A nanobody against the PPIase domain of FK506-binding protein 2

The starting design was a nanobody that reached with its CDR2 loop into an aromatic pocket of its target, the FKBP-type PPIase domain of FK506-binding protein 2 from Emericella nidulans. All structures and outcomes here were computed, and none was tested in the laboratory.

The target: GDTVKMHYRGTLAEDGSQFDASYDRGTPFKFKLGAGRVIKGWDEGLLDMCVGEKRTLTIPPEYGYGDRGIGPIPGGATLIFQTELLEIE

The starting nanobody: QVQLQESGGGLVQPGGSLRLSCAASGSIENMDALGWYRQPPGKQREWVATITFPGKPLYADSVKGRFAISRDNAKNTVYLQMNDLKPEDTAVYYCNAYKNNVDSWGQGTQVTVSS

The predicted pose of the binder on its target:
């Protein structure tokens, strides 16, 4: 239920290509963890992080964007997120 | 699923601007992605813009720098600001909300860019 600020880098497991990174914007992503505000892989995979912790998530499509995909993320994609917890509010 | 209804389409001259709105029947705050797609005359539907969660707005190359997607959670509304419109932007524009492998689509709004 905590509101957190995260840096992250998202890549496709298939070829390592980056589809998004908060580092490229210089602005952390802020959200309420465990509240359905992000894909299931994040809401479950980021539980119990400590401030300063870096965690890599391997997210299968059923916990990400499924078999149809979203924008530049193809259907059936496994997503790799490198995450860093900056702040718990 | 939520019901989505687009508005704001119309006829505009090249170089002009339009803002599309997409009103949702329920909360958009808990979606995995919100987006806009378009179907040009005689062609298949193509992706235009998406907000992912986590994420930032993402755009098709053909609209980068000209279009901006945004949302207003309090109004349960998604927007597409379209600037510097070109004839090739002519299409029916569809709003999309995605959650847990389930899509919700609007009925579409026509945008025509012609001199």
């Amino acid at each position: 239920g905590d509101t957190v600020k995260m840096h992250y880098r998202g890549t496709l497991a298939e070829d390592g290509s980056q589809f998004d990174a908060s580092y490229d914007r210089g602005t952390p992503f802020k959200f309420k963890l465990g509240a359905g505000r992000v894909i299931k892989g994040w809401d479950e995979g980021l539980l119990d992080m400590c401030v300063g912790e870096k965690r890599t998530l391997t997210i299968p499509p059923e916990y990400g964007y499924g078999d149809r995909g979203i924008g530049p993320i193809p259907g059936g994609a496994t997503l790799i997120f490198q995450t860093e917890l900056l702040e718990i509010e | 699923q939520v019901q989505l209804q687009e508005s704001g389409g119309g006829l505009v001259q090249p170089g002009g601007s339009l803002r599309l709105s997409c009103a949702a029947s329920g909360s958009i705050e808990n979606m995995d992605a919100l987006g806009w797609y378009r179907q040009p005359p005689g062609k298949q539907r193509e992706w235009v813009a998406t907000i992912t969660f986590p994420g930032k707005p993402l755009y098709a190359d053909s609209v980068k720098g000209r279009f901006a997607i945004s949302r207003d959670n309090a109004k349960n509304t998604v927007y597409l600001q379209m600037n510097d419109l070109k004839p090739e932007d002519t299409a029916v524009y569809y709003c999309n909300a995605y959650k847990n492998n389930v899509d919700s689509w609007g009925q579409g709004t026509q945008v025509t860019v012609s001199s």

Numbering runs sequentially along each chain and follows no antibody scheme. The binder's Pro54 sat among target residues Tyr8, Phe29, Val38, Ile39, Trp42 and Phe81, with its neighbor Phe53 against Val38. CDR1 lay along the target's Arg37 and Ile39, while CDR3 and the framework met the loop from Tyr65 to Pro72. Each step made one or more swaps in the incumbent, the best design so far, and was compared with it.

The first step, D32S+Y98P, ranked far lower. The binder's Asp32 in CDR1 had rested on the target's Ile39, and Tyr98 in CDR3 on its Tyr65 and Ile70. No reliable pose remained. Proline may have distorted CDR3, but either swap could have been responsible.

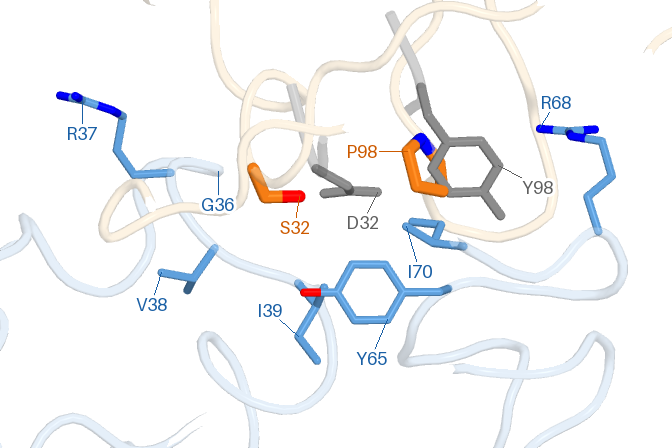
D32S+Y98P near the target's Ile39, Tyr65 and Ile70, with old side chains in gray, new ones in orange and target residues in blue. These views use one predicted model apiece and draw its polar contacts as dashes; the text follows the consensus of the predictions, so the two can differ.

With E29S+P54L, predicted affinity hardly moved. Serine in CDR1 gave up the salt bridge from Glu29 to the target's Arg37. Leucine at the CDR2 tip kept the pocket's aromatic residues but lost Val38 and Ile39, and the binder's Phe53 now leaned on Ile39 instead of hydrogen bonding to it. The pair was tolerated but not kept.

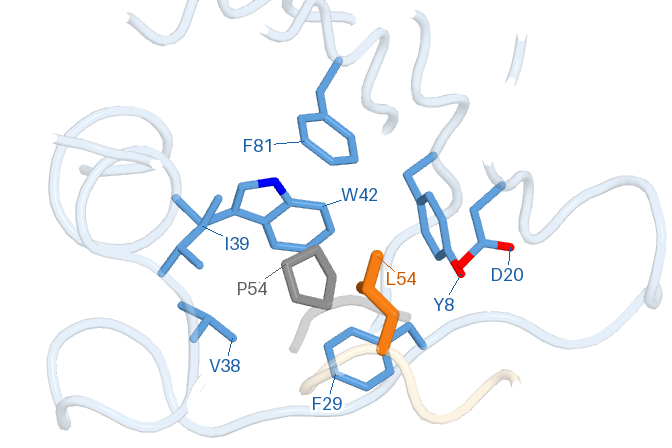
P54L among the target's Tyr8, Phe29, Trp42 and Phe81.

P57I was expected to be a much weaker binder. Pro57 in CDR2 had made no lasting contact with the target, yet isoleucine left the pose uncertain. The contacts did not explain this; perhaps the rigid proline had shaped the loop.

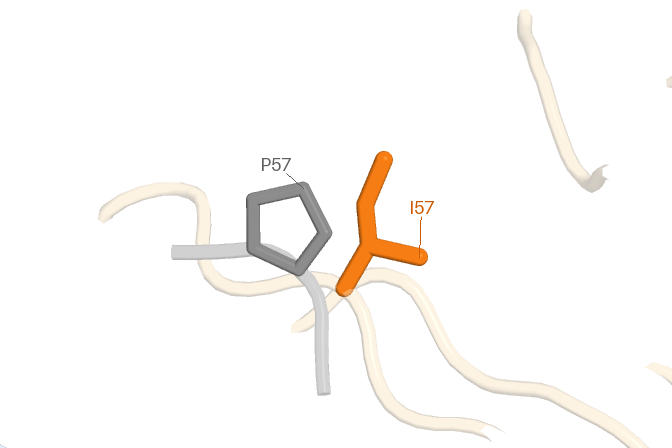
P57I, with no target residue close enough to be drawn.

D32M+N101H also ranked far lower, with no dependable pose. It replaced the small acid beside the target's Ile39 with a long nonpolar chain, and enlarged a CDR3 residue that had only grazed the target's Gly66 and Asp67. The two effects could not be separated.

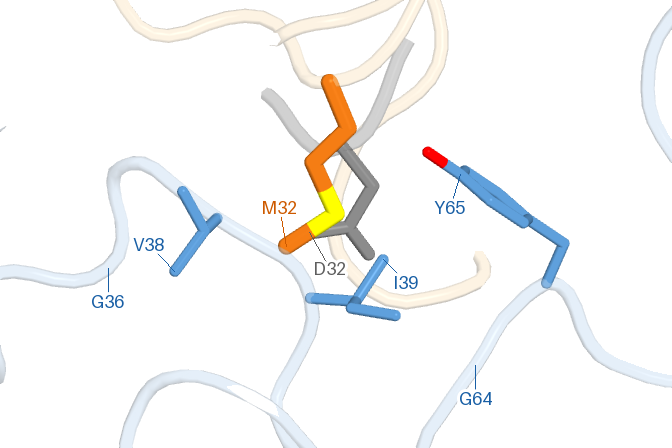
D32M beside the target's Val38, Ile39 and Tyr65.

T52Q lowered predicted affinity. Thr52 in CDR2 had lain against the target's Tyr65, whereas glutamine reached to Asp20 for a hydrogen bond, and the backbone of the binder's Phe53 gained one to Tyr65. These bonds apparently did not make up for the fit of the compact threonine.

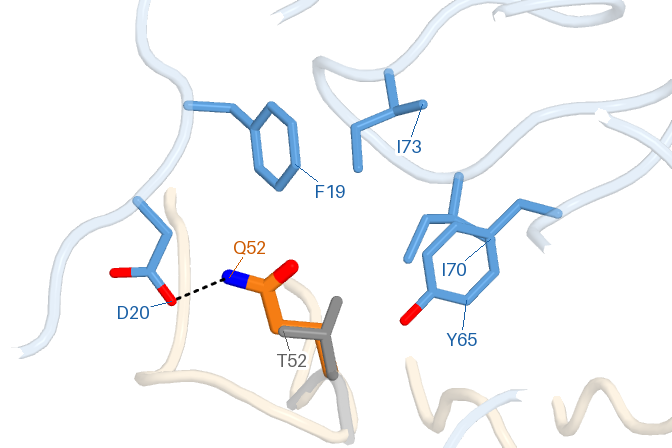
T52Q near the target's Asp20 and Tyr65.

For F53L, predicted affinity fell sharply. Phe53 had touched the target's Val38 and formed a backbone hydrogen bond with Ile39. Leucine is also hydrophobic, but the model could no longer place the binder with confidence, which suggested that the ring's size or flat shape mattered.

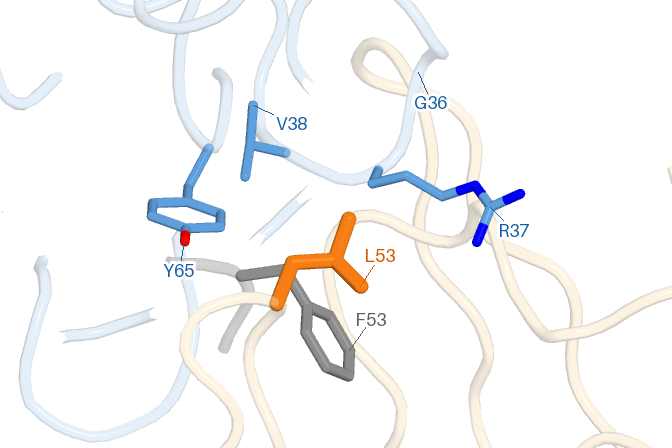
F53L beside the target's Val38 and Tyr65.

E29L left the ranking essentially unchanged. Leucine still lay against the target's Arg37 but could not form the glutamate's salt bridge. That charge pair seemed to be worth little, as is common for exposed ones, and the starting design remained the incumbent.

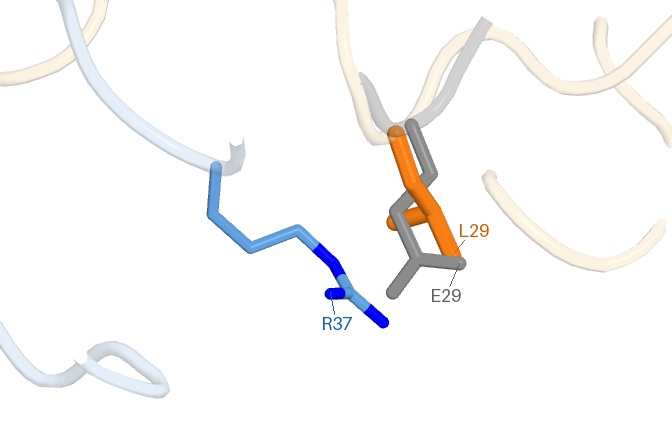
E29L next to the target's Arg37.

Y98L ranked far higher and became the incumbent. Leucine kept the contact with the target's Tyr65, while giving up the tyrosine's hydrogen bond to that residue's backbone and its contact with Ile70. The binder's Ala33 also left Ile70, but its Asn101 now settled against Gly66 and hydrogen bonded to the backbone and side chain of Asp67. The smaller residue may have let CDR3 lie closer to this target loop.

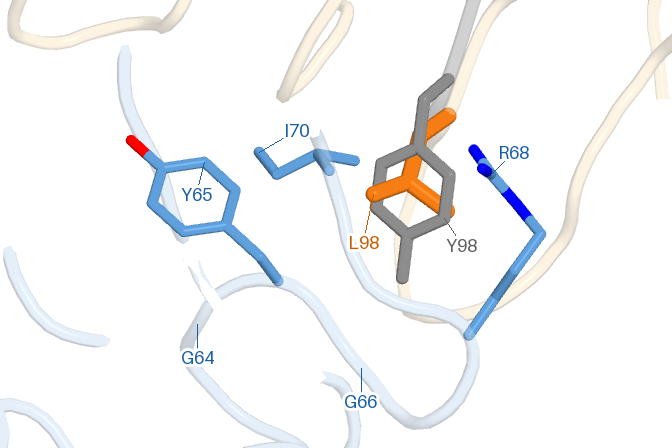
Y98L beside the target's Tyr65, Gly66 and Ile70.

P54L+G55Y increased predicted affinity and was carried forward. Leu54 held the target's Tyr8, Phe29, Trp42 and Phe81, though not the proline's contact with Val38. The backbones of Leu54 and Tyr55 both hydrogen bonded to the target's Arg25, which Gly55 had only brushed, and the binder's Lys56 moved away from that like charge. Its Ala33 and Thr50 also met the target's Ile70. Since P54L had brought no gain alongside E29S, the benefit plausibly came from the pair reseating the loop.

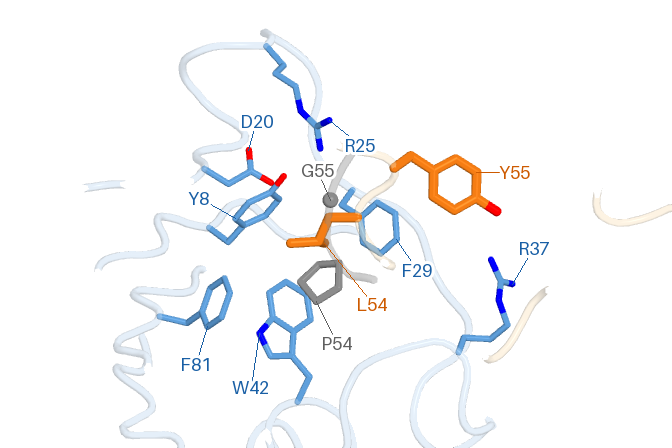
P54L+G55Y with the target's Tyr8, Arg25, Phe29, Trp42 and Phe81.

F53L, tried on this new incumbent, ranked far lower. The phenylalanine had by now been nestled among the target's Val38, Ile39, Trp42 and Tyr65, and leucine again yielded no trustworthy pose. The same result in two settings argued that this ring was an anchor.

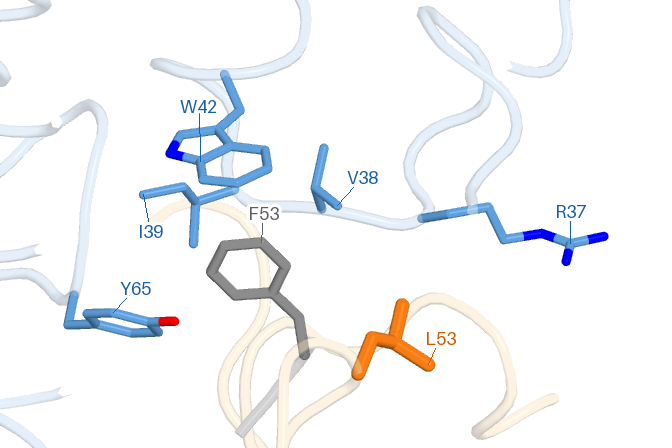
F53L among the target's Val38, Ile39, Trp42 and Tyr65.

N101S made no real difference to predicted affinity and was not kept. Serine lost the asparagine's hydrogen bonds to the target's Asp67 and only skimmed Pro61, Glu62 and Gly66. Those bonds had appeared with Y98L, but were therefore unlikely to be the main source of its gain.

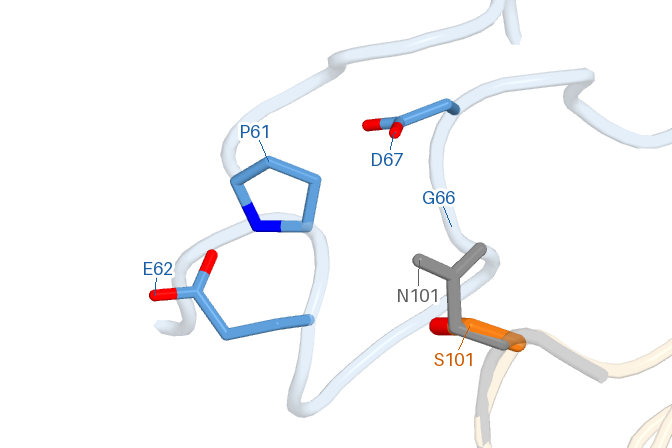
N101S near the target's Pro61, Glu62, Gly66 and Asp67.

D103S was expected to be a weaker binder. Asp103 in CDR3 had formed a salt bridge with the target's Arg68, which serine did not engage. The binder's Tyr37, Asn96 and Trp105 lost their hold on the arginine too. Unlike Glu29, this acid seemed to organize a whole network by holding its partner in place.

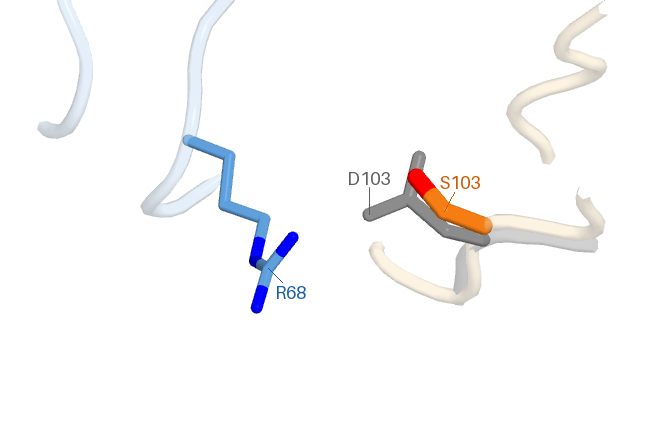
D103S facing the target's Arg68.

With D32L, predicted affinity dropped steeply. Asp32 had sat against the target's Ile39 and Tyr65, and leucine traded Tyr65 for Val38. The binder's Leu54 lost Arg25 and Phe81, its Lys99 lost a hydrogen bond to the Gly36 backbone, and its Lys56 returned toward Arg25. A nonpolar residue here apparently unsettled the neighboring loops.

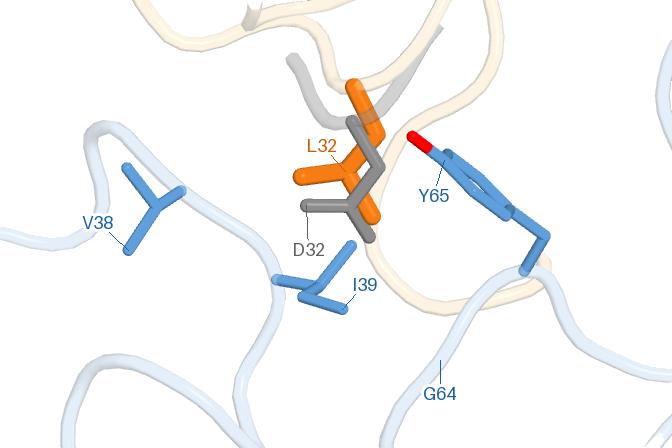
D32L beside the target's Val38, Ile39 and Tyr65.

D32E ranked far lower as well. Glutamate kept the charge and the contact with the target's Ile39 but lost Tyr65, and the binder's Asn101 lost a hydrogen bond to Asp67. These small changes did not fully explain so large a fall. Along with the other swaps at this position, it suggested a need for both aspartate's short reach and its carboxylate.

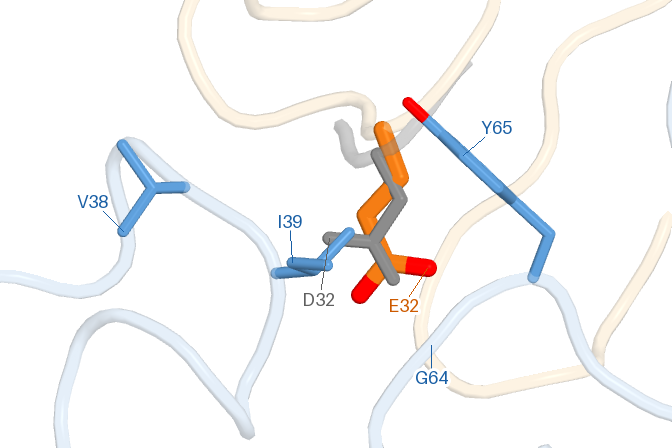
D32E beside the target's Ile39 and Tyr65.

L54P, which restored the original residue, greatly decreased predicted affinity. Leucine had filled the aromatic pocket and bonded through its backbone to the target's Arg25; with proline, no convincing pose emerged. Proline had been workable next to Gly55, so the trouble probably lay in pairing it with Tyr55, whose backbone is less flexible than glycine's.

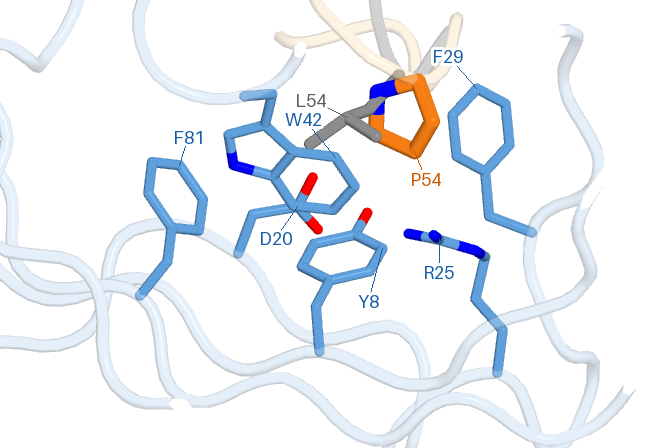
L54P among the target's Tyr8, Arg25, Phe29, Trp42 and Phe81.

L98K+D103L was predicted to bind much more weakly. Lysine exchanged the leucine's nonpolar contact with the target's Tyr65 for hydrogen bonds to the backbones of Tyr65 and Gly69. Leu103 scarcely reached the target's Arg68, which lost its salt bridge and its bonds to the binder's Tyr37 and Asn96. That echoed D103S, though the lysine's share of the damage was unknown.

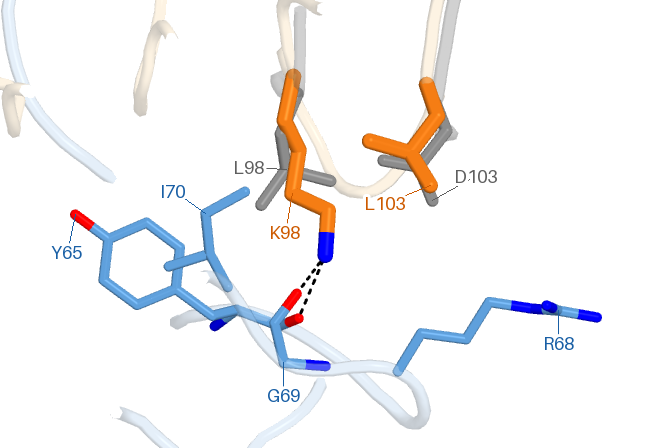
L98K+D103L near the target's Tyr65, Arg68 and Gly69.

T52Y+F53I ranked far lower and had no well-defined pose. It put a large ring where threonine had lightly touched the target's Tyr65 and Ile70, and removed the ring lodged between Val38, Ile39, Trp42 and Tyr65. Either swap could have hurt, given the earlier results at both positions.

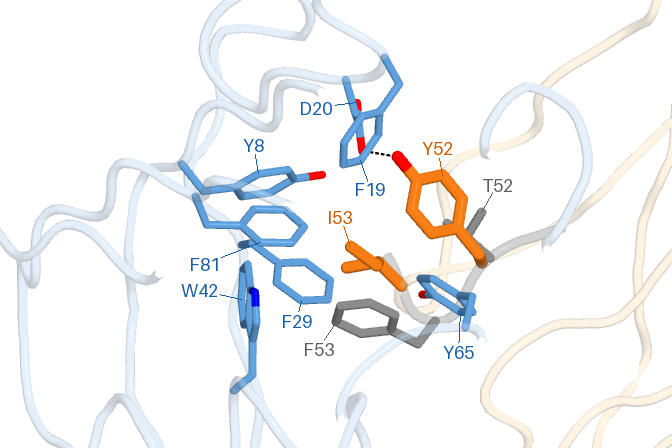
T52Y+F53I with the target's Phe19, Asp20, Trp42 and Tyr65.

L58F ranked higher and took over as the incumbent. Leu58 in CDR2 had touched the target's Pro72, and phenylalanine kept that contact while extending to Phe19. Aromatic rings sit well against both proline and other rings, so the gain likely came from covering more nonpolar surface without disturbing the rest.

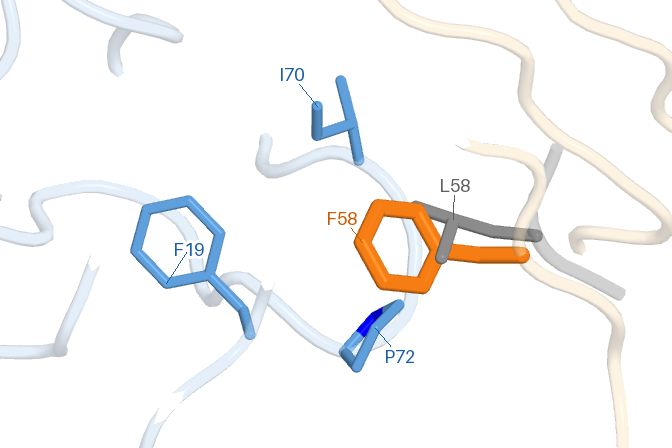
L58F with the target's Phe19, Ile70 and Pro72.

For L54M+K56G, predicted affinity decreased greatly. Methionine no longer reached the target's Phe81 and moved its backbone hydrogen bond from Arg25 to Tyr8, while glycine gave up the lysine's contact with Asp20. The binder's Phe53 slid from Ile39 and Trp42 toward Phe29, Phe31 and Arg37. Two more flexible residues may have loosened the loop, although neither was tested alone.

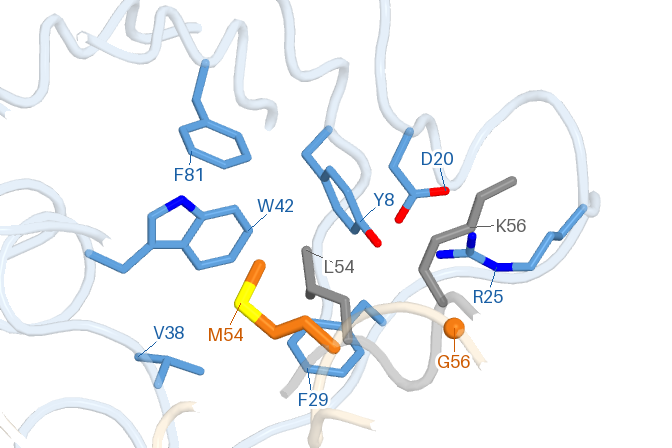
L54M+K56G near the target's Tyr8, Asp20, Phe29, Trp42 and Phe81.

The best design overall therefore carried P54L+G55Y+L58F+Y98L. It ranked far higher than the start and had a confidently predicted interface, in which its Tyr55 rested on the target's Phe29.

Its sequence: QVQLQESGGGLVQPGGSLRLSCAASGSIENMDALGWYRQPPGKQREWVATITFLYKPFYADSVKGRFAISRDNAKNTVYLQMNDLKPEDTAVYYCNALKNNVDSWGQGTQVTVSS

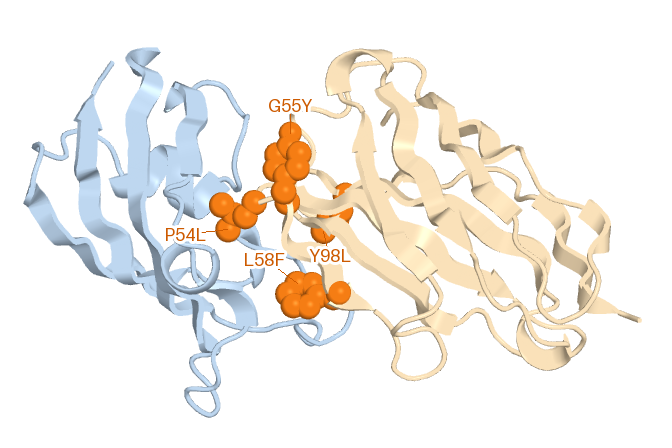
The final complex, with the target in pale blue, the binder in pale orange and the side chains that differ from the start as orange spheres.

Taken together, the predictions favored a binder whose CDR2 fills the target's hydrophobic pocket: phenylalanine at 53 against Val38, Ile39, Trp42 and Tyr65, and leucine at 54, paired with tyrosine at 55, against Tyr8, Phe29 and Phe81. They favored an aromatic ring at binder position 58 to span the target's Phe19 and Pro72, and compact residues around its Tyr65, namely leucine at 98, threonine at 52 and aspartate at 32. An acid at binder position 103 was preferred for holding the target's Arg68, whereas positions 29 and 101 tolerated the loss of their polar bonds. The changes to avoid were removing the ring at 53, replacing Asp32, Pro57 or Asp103, enlarging Thr52, and putting proline before Tyr55. On this target, a close fit generally counted for more in the predictions than an added hydrogen bond.